The target was an oxidoreductase molybdopterin-binding domain-containing protein from Spirochaetales. Its binding site was made mostly of loops and was rich in aromatic side chains.

Target sequence: MWILLGLLLILSPVLAEEQQFEYLQEFEGLHITGKPFDFDMKTYRLTVTGKVDNPLSLTFDEVKALPSVKKNLTLNCPGFFTDIGTWTGVPVKVLLEKAKIRPDAKIVIFSVPDDSYRTRFPIPEATKEDMLIAYEFNGKQFHRVHGFPLRLVAGGHEGSDWVKWLQKIVVE

The starting binder was a 116-residue nanobody: QLQLVESGGGLVQAGGSMRLSCAASGSISDYVMGWHRQAPGKQRELVAAIKDEGTYYDDSVKGRFTISRDNTKNTVYLQMNSLKVEDTAVYYCARIQFQPPKADYWGQGTQVTVSS

Predicted complex (target, then binder):
């Protein structure tokens, strides 16, 4: 007597492996935008450079060991979507204080690895309490399509300012 | 630089159909293209978007509207079926930046009016 029913359970994992992520699809409470960078986490470093007395080069674990906050903040992309949830991350102010920014510093620039996407803020704006370098959304590490390992959460600013796949912070 | 020109709008009875076209003055093949609409007194909102084979639709139009593109003609289409009075708006074609969703080029718009 041959039992052929064991194959049905295998098909479910195969279908899950074929899942594709589509532009503007909602996944894990966020809308998918942009094209992810792939990082080797053994070599990944968040850098803070420029008009600072103590340049930083932090591993992902070193970033997560810094003082962090949880904030319920709205990601607003006008004309497209609004995503609401709780972000866990390091206040930008904490990083800038650790880097010892110089008194003549004016702006902070946040960039992806190849500088193909970046945003800038005046120092007073970049140090507000809702400006975070985030690593979790709704209590979970967010997927690479949402900016893993780190993204800027710029509370009160349009989503185009919330740089995903963040690697570089430059003070000028 | 890039110009987008919508056509195909007009007056249609509820339950009817209409097809909008958007002709681009340059290549659109590597971009997200979309249709937004703006009803009187409302903000401009995304209706549909297309990138490669992937499409997005606002919930209010799913199953009724279809976005498509012909890259050889640099043209984007919006087929609108089962039209409702609530679909009355100016419809705009847009080229959309991929990483942040932000339109960097807009057409002048075409009026769609759905009468009961």
């Amino acid at each position: 007597m041959w039992i052929l029913l064991g194959l049905l359970l295998i098909l479910s994992p195969v279908l899950a492996e074929e899942q594709q992520f589509e532009y503007l699809q909602e996944f894990e409470g966020l809308h998918i935008t942009g094209k992810p960078f792939d990082f080797d986490m053994k070599t990944y470093r968040l850098t803070v450079t420029g008009k600072v007395d103590n340049p930083l080069s932090l591993t992902f674990d070193e970033v997560k060991a810094l003082p962090s906050v949880k904030k319920n903040l709205t990601l607003n992309c006008p004309g497209f979507f609004t995503d609401i949830g709780t972000w866990t991350g390091v206040p930008v102010k904490v990083l800038l204080e650790k880097a010892k920014i110089r008194p003549d510093a004016k702006i902070v620039i946040f960039s992806v690895p190849d500088d193909s996407y970046r945003t800038r803020f005046p120092i007073p704006e970049a140090t507000k309490e809702d400006m975070l370098i985030a690593y979790e959304f709704n209590g979970k590490q967010f997927h690479r399509v949402h900016g893993f390992p780190l993204r800027l959460v710029a509370g009160g600013h349009e989503g185009s300012d919330w740089v995903k796949w963040l690697q570089k912070i430059v003070v000028e | 630089q890039l110009q987008l020109v919508e056509s195909g709008g007009g007056l249609v009875q509820a339950g009817g159909s209409m097809r909008l076209s958007c002709a681009a003055s340059g290549s659109i093949s590597d971009y997200v293209m979309g249709w937004h609409r703006q009803a009187p007194g409302k903000q401009r909102e995304l209706v549909a978007a297309i990138k490669d084979e992937g499409t997005y639709y606002d919930d209010s139009v799913k199953g009724r509207f279809t976005i498509s593109r012909d890259n050889t003609k640099n043209t984007v289409y919006l087929q609108m079926n089962s039209l409702k009075v609530e679909d009355t708006a100016v419809y705009y074609c847009a080229r959309i930046q991929f990483q942040p969703p932000k339109a960097d080029y807009w057409g002048q718009g075409t009026q769609v009016t759905v009468s009961s």

Residues are numbered sequentially along each chain, not by an antibody scheme. All structures were predicted, and every outcome came from comparing computed interfaces rather than from measurement.

Initially, the binder's CDR3 supplied most contacts. Its I96 and P101 lay against target F80, F98 against target Y23, G34 and K35, and Q99 and P100 against target Y117. Framework residues H36 and L46 hydrogen-bonded to the backbone of target G79. Each candidate carried mutations in the parent, the best binder found up to that point.

The first candidate, G54→P + Y56→W in CDR2, was predicted to be detrimental to binding relative to the parent. Binder G54 had grazed target E22, and Y56 had rested on target L24. The mutant could not be placed reliably, so backbone restriction by proline and crowding by tryptophan remained only possible explanations.

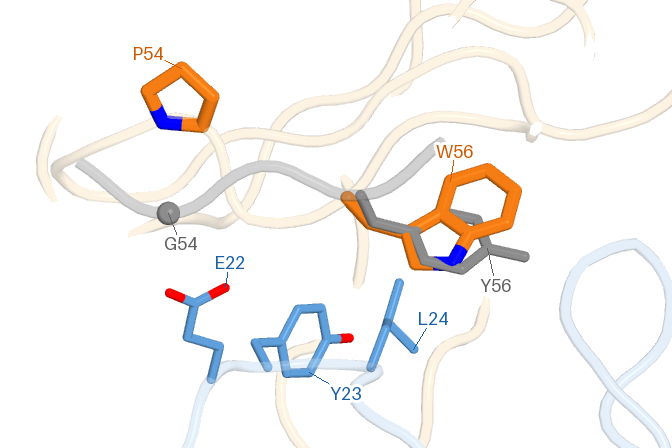
G54→P + Y56→W near target E22, Y23 and L24, with old side chains gray, new ones orange and target residues blue. Here and below, any dashes link polar atoms that lie close in one sampled model; the text follows the consensus of the predictions, so the two can differ.

I96→L + P100→N in CDR3 was modelled as a probably neutral change. Leucine preserved the hydrophobic contact with target F80. Asparagine gave up proline's contact with target Y117 but hydrogen-bonded to target T33 and the backbones of G159 and W162, while binder H36 lost its hydrogen bond. Gains and losses may have cancelled, and the parent was retained.

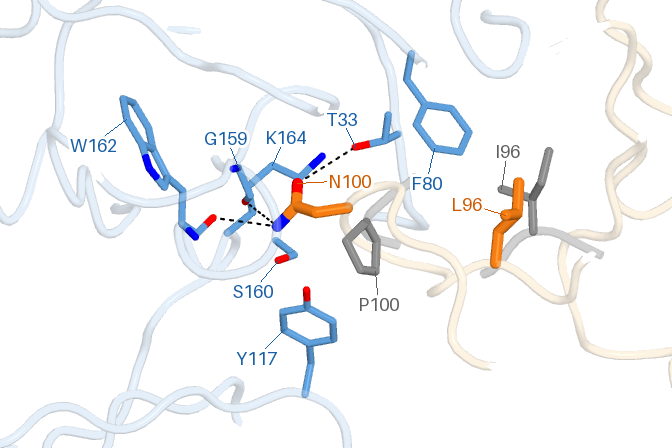
I96→L + P100→N with target T33, F80, Y117, G159 and W162.

Judged against the parent, F98→W + K102→V in CDR3 diminished predicted binding. Binder F98 had combined its packing with a backbone hydrogen bond to target G34, whereas K102 had only brushed target F80 and S160. No dependable complex emerged, and neither mutation could be singled out.

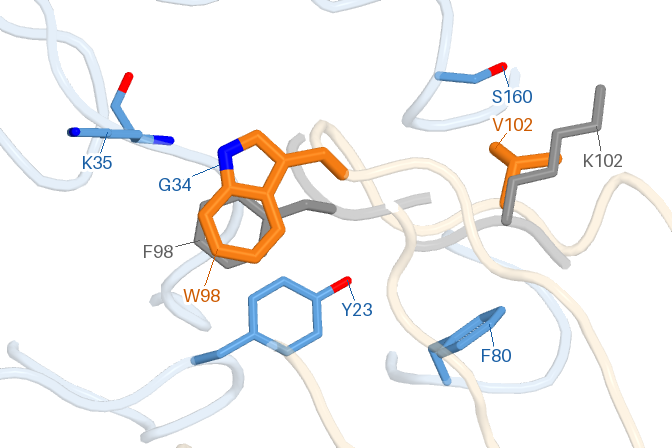
F98→W + K102→V with target Y23, G34, K35, F80 and S160.

Q97→R + Q99→Y in CDR3 was expected to benefit binding, and this candidate became the parent. Tyrosine lay against target G34, Y117 and W165, as glutamine had, though without the backbone hydrogen bonds. Its ring plausibly suited these aromatic neighbours better. Arginine lost the backbone bond from position 97 to target Y23 and scarcely reached target F80. Elsewhere, binder K102 gained a salt bridge to target E158, while binder V32 and F98 lost contacts.

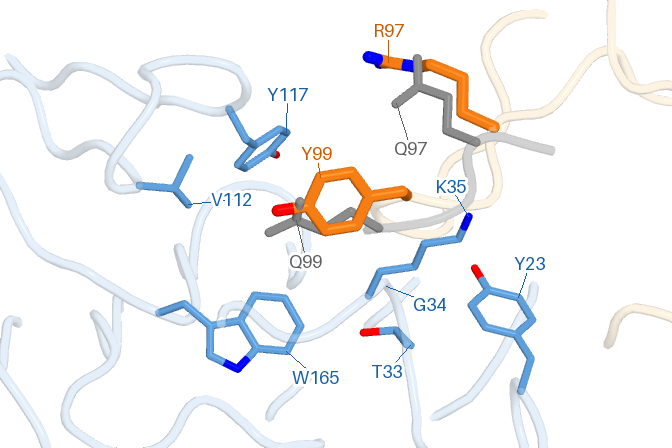
Q97→R + Q99→Y with target Y23, T33, G34, Y117 and W165.

F98→Y alone probably made a worse binder, according to the prediction. Phenylalanine had leaned on target Y23 and bonded to it through the backbone. Tyrosine lacked that bond but extended the packing to target G34 and K35. The contacts did not clearly explain the decline.

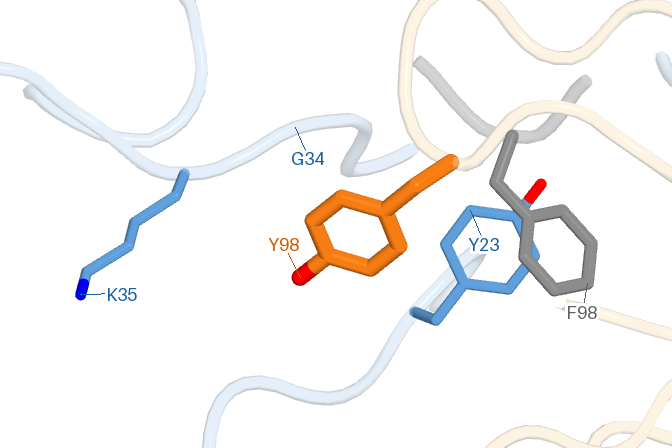
F98→Y beside target Y23, G34 and K35.

Compared with the parent, the reversion Y99→Q weakened computed binding. Glutamine still met target G34 and W165 but not Y117, and the contacts recovered by binder V32 and F98 did not compensate. Because binder R97 stayed in place, this candidate isolated the value of the tyrosine, which probably lay in aromatic packing.

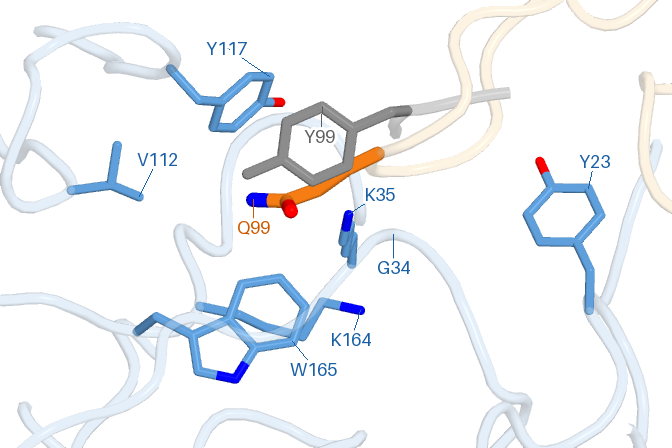
Y99→Q with target G34, Y117 and W165.

I96→N + K102→N was predicted to be strongly detrimental relative to the parent. It removed both the hydrophobic side chain on target F80 and the positive charge paired with target E158. Small, neutral asparagine was a poor chemical substitute for either, but without a trustworthy model of the complex the two effects could not be separated.

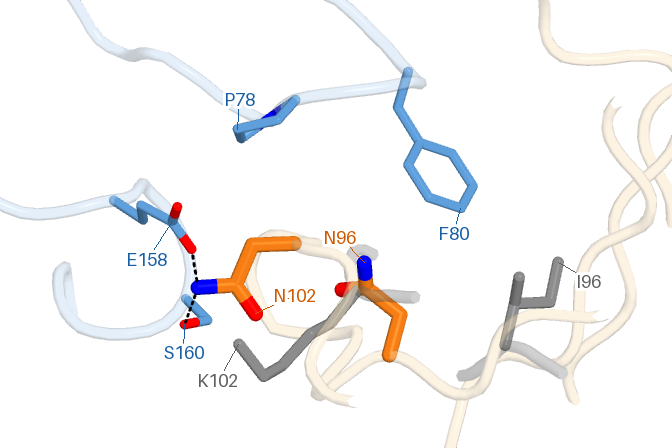
I96→N + K102→N with target P78, F80, E158 and S160.

Y99→F + K102→N was modelled as a much worse binder. Phenylalanine kept the ring that had met target Y117 and W165 but lacked the hydroxyl, and the lysine facing target E158 was again removed. The binding geometry was uncertain. Two large losses sharing K102→N suggested that the salt bridge mattered, although this mutation was never tested alone.

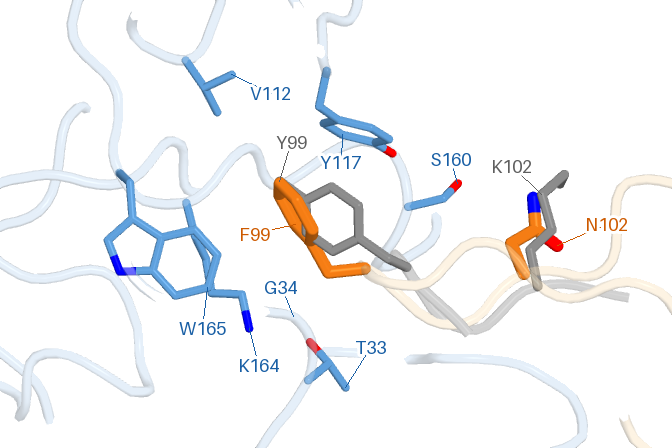
Y99→F + K102→N with target G34, Y117, S160 and W165.

Judged against the parent, R97→L + F98→Y reduced predicted binding. Where arginine had made little contact, leucine restored a backbone hydrogen bond to target Y23, and tyrosine again spanned target Y23, G34 and K35. However, binder K102 lost its salt bridge. Since F98→Y had been unfavorable alone, leucine was not necessarily at fault.

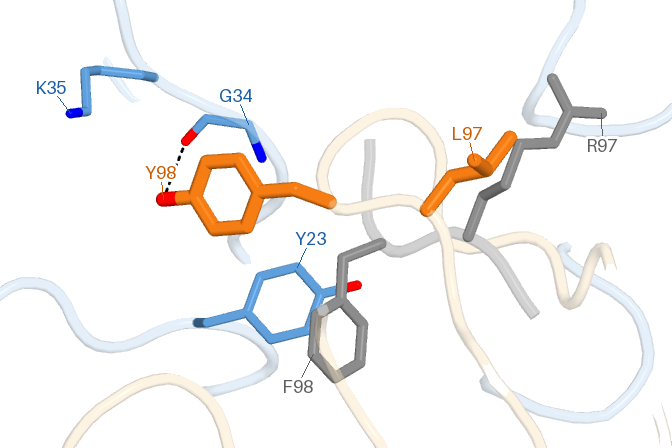
R97→L + F98→Y beside target Y23, G34 and K35.

F98→G was expected to be beneficial for binding and was carried forward. Glycine abandoned the contacts with target Y23 and only skimmed target Y117. The nanobody shifted, bringing its V32 in CDR1 onto target Y23 and its A103 onto target F80. Binder P100 moved from target Y117 and S160 to G159, and binder P101 left target C77. Removing the ring may have let the loop settle more comfortably, illustrating how a mutation can act through other residues.

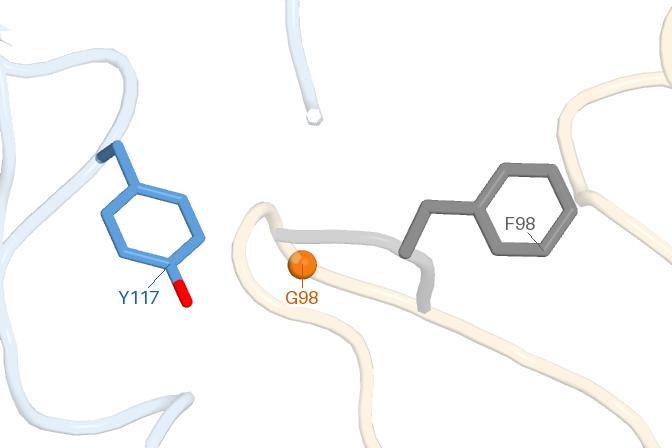
F98→G near target Y117, with the old binder superimposed on the new pose.

Y56→F + P100→G gave what was probably a far worse binder in the computed comparison. In the parent, Y56 had rested on target Y23 and L24, and P100 on target G159. The mutant had no reliable placement. A second glycine so close to binder G98 may have loosened CDR3 too much, though the missing CDR2 hydroxyl could also have contributed.

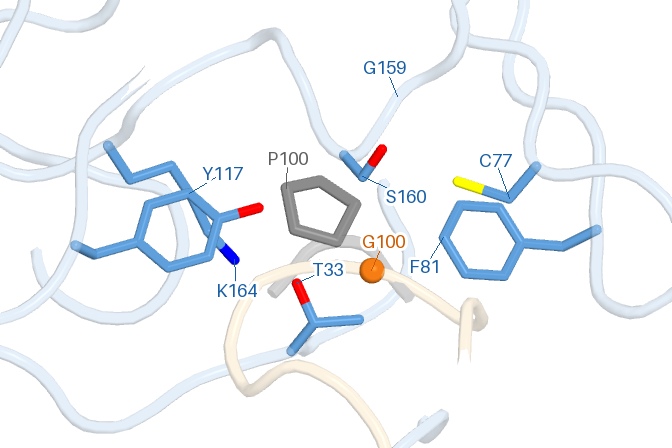
P100→G with target T33, Y117, G159, S160 and K164.

Set against the parent, G98→Y + P100→M improved predicted binding, and both mutations were kept. Tyrosine lay along target Y23, G34 and K35 and made a backbone hydrogen bond to G34. Methionine retained proline's contact with target G159 and also reached L75, S160 and K164, as a long, flexible, nonpolar chain can. Binder R97 and Y99 gained hydrogen bonds to target Y117 and T33, respectively. Tyrosine at 98 had been unfavorable alongside binder P100, so methionine may have supplied the gain or changed how the ring fitted.

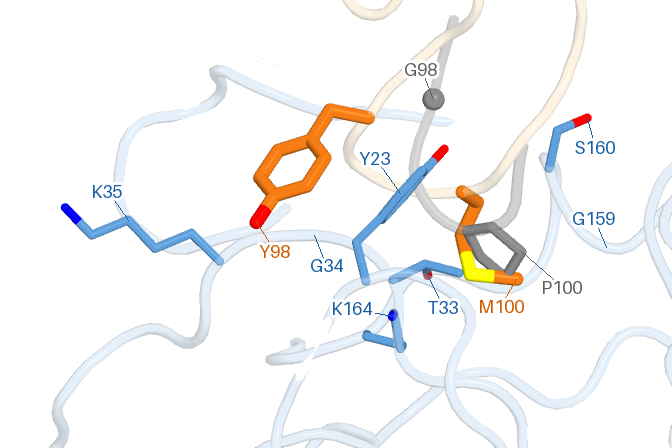
G98→Y + P100→M with target Y23, G34, K35, G159, S160 and K164.

Y99→Q + M100→P was predicted to be highly detrimental relative to the new parent. Binder Y99 had nestled among target V112, Y117, V163, K164 and W165, with hydrogen bonds to T33 and the K164 backbone, whereas glutamine met only target G34 and W165. Proline touched target Y117 and S160 but lost methionine's reach to L75, G159 and K164. The reduced packing probably explained the loss.

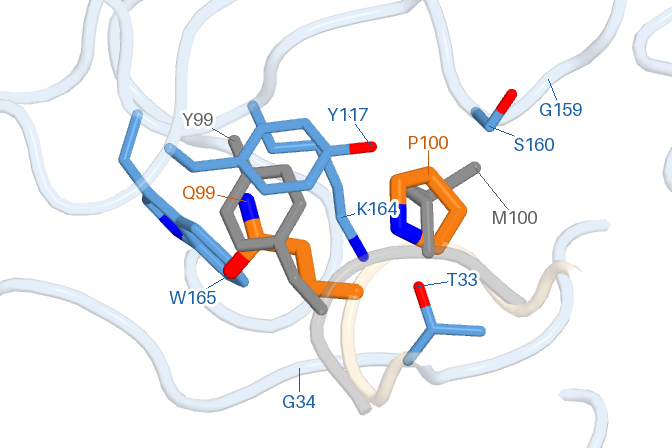
Y99→Q + M100→P with target T33, Y117, G159, K164 and W165.

Y56→M + M100→Y was modelled as a much poorer binder. Methionine at 56 kept the contact with target L24. Tyrosine at 100 kept its predecessor's partners, added target C77 and W162, and hydrogen-bonded to target R151, while binder K102 lost contact with target S160. These contacts did not account for so large a drop, and a more extensive interface was evidently no guarantee of a better prediction.

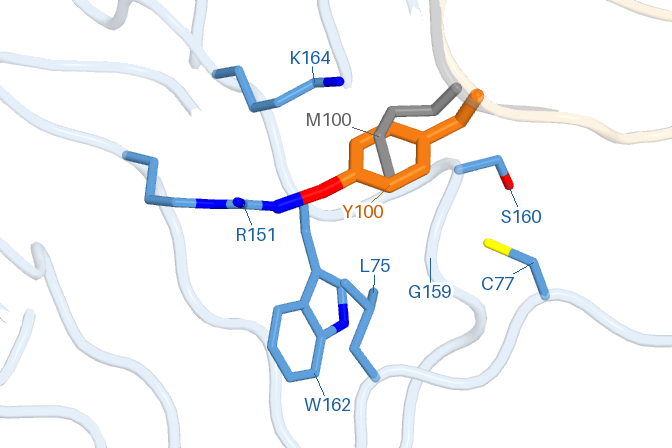
M100→Y with target L75, C77, R151, S160 and W162.

Judged against the parent, Y98→I + M100→P greatly diminished predicted binding. Isoleucine met target F21, Y23 and L24, losing the hold on G34 and K35, and proline retained only target S160. The nanobody shifted, gaining contacts with target F21 and G79 but losing the hydrogen bonds from its R97 to target Y117 and its Y99 to target T33. The new contacts apparently could not replace the original CDR3 fit.

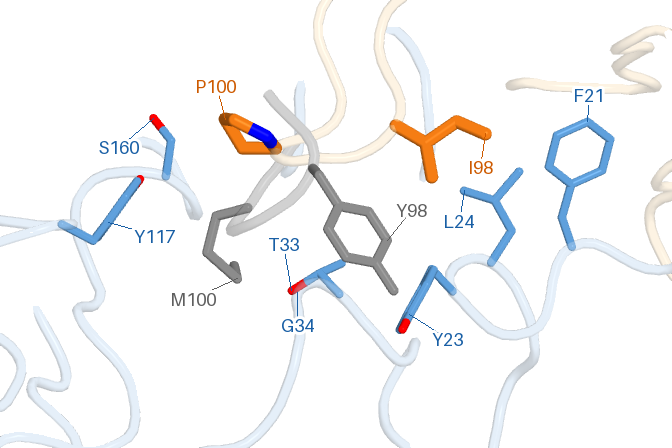
Y98→I + M100→P with target F21, Y23, L24, G34 and S160.

The best design overall therefore carried Q97→R + F98→Y + Q99→Y + P100→M. Its interface was modelled with confidence, and it was predicted to bind far better than the starting nanobody.

Final sequence: QLQLVESGGGLVQAGGSMRLSCAASGSISDYVMGWHRQAPGKQRELVAAIKDEGTYYDDSVKGRFTISRDNTKNTVYLQMNSLKVEDTAVYYCARIRYYMPKADYWGQGTQVTVSS

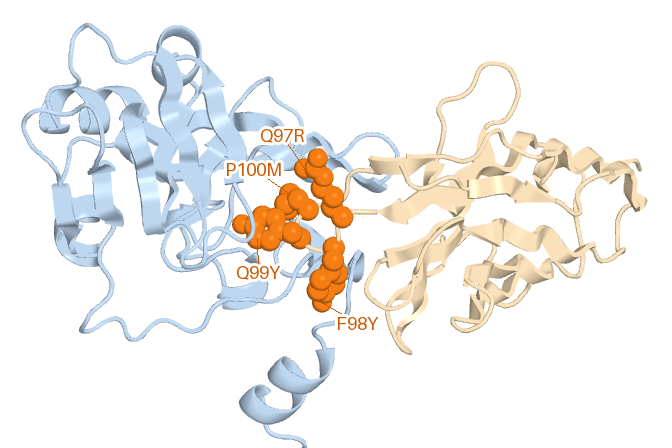
The final complex, with the target pale blue, the binder pale orange and side chains that differ from the start as orange spheres.

For this target, the predictions favored an interface carried by CDR3. The clearest preference was for tyrosine at binder position 99, against target Y117 and W165. Flexible, nonpolar methionine at 100 did well together with tyrosine at 98, although glycine was preferred at 98 when 100 was proline. The favored designs also kept an aliphatic residue at 96 and proline at 101 against target F80, and lysine at 102 near target E158. Binder H36 and L46 supported the loop by holding target G79 and F80, while binder V32 and Y56 covered target Y23 and L24.

The predictions disfavored glutamine at binder position 99. They also disfavored paired mutations that replaced binder Y56 or K102, made position 96 polar, put glycine or tyrosine at 100, or returned that position to proline, although the individual costs within those pairs remained unresolved.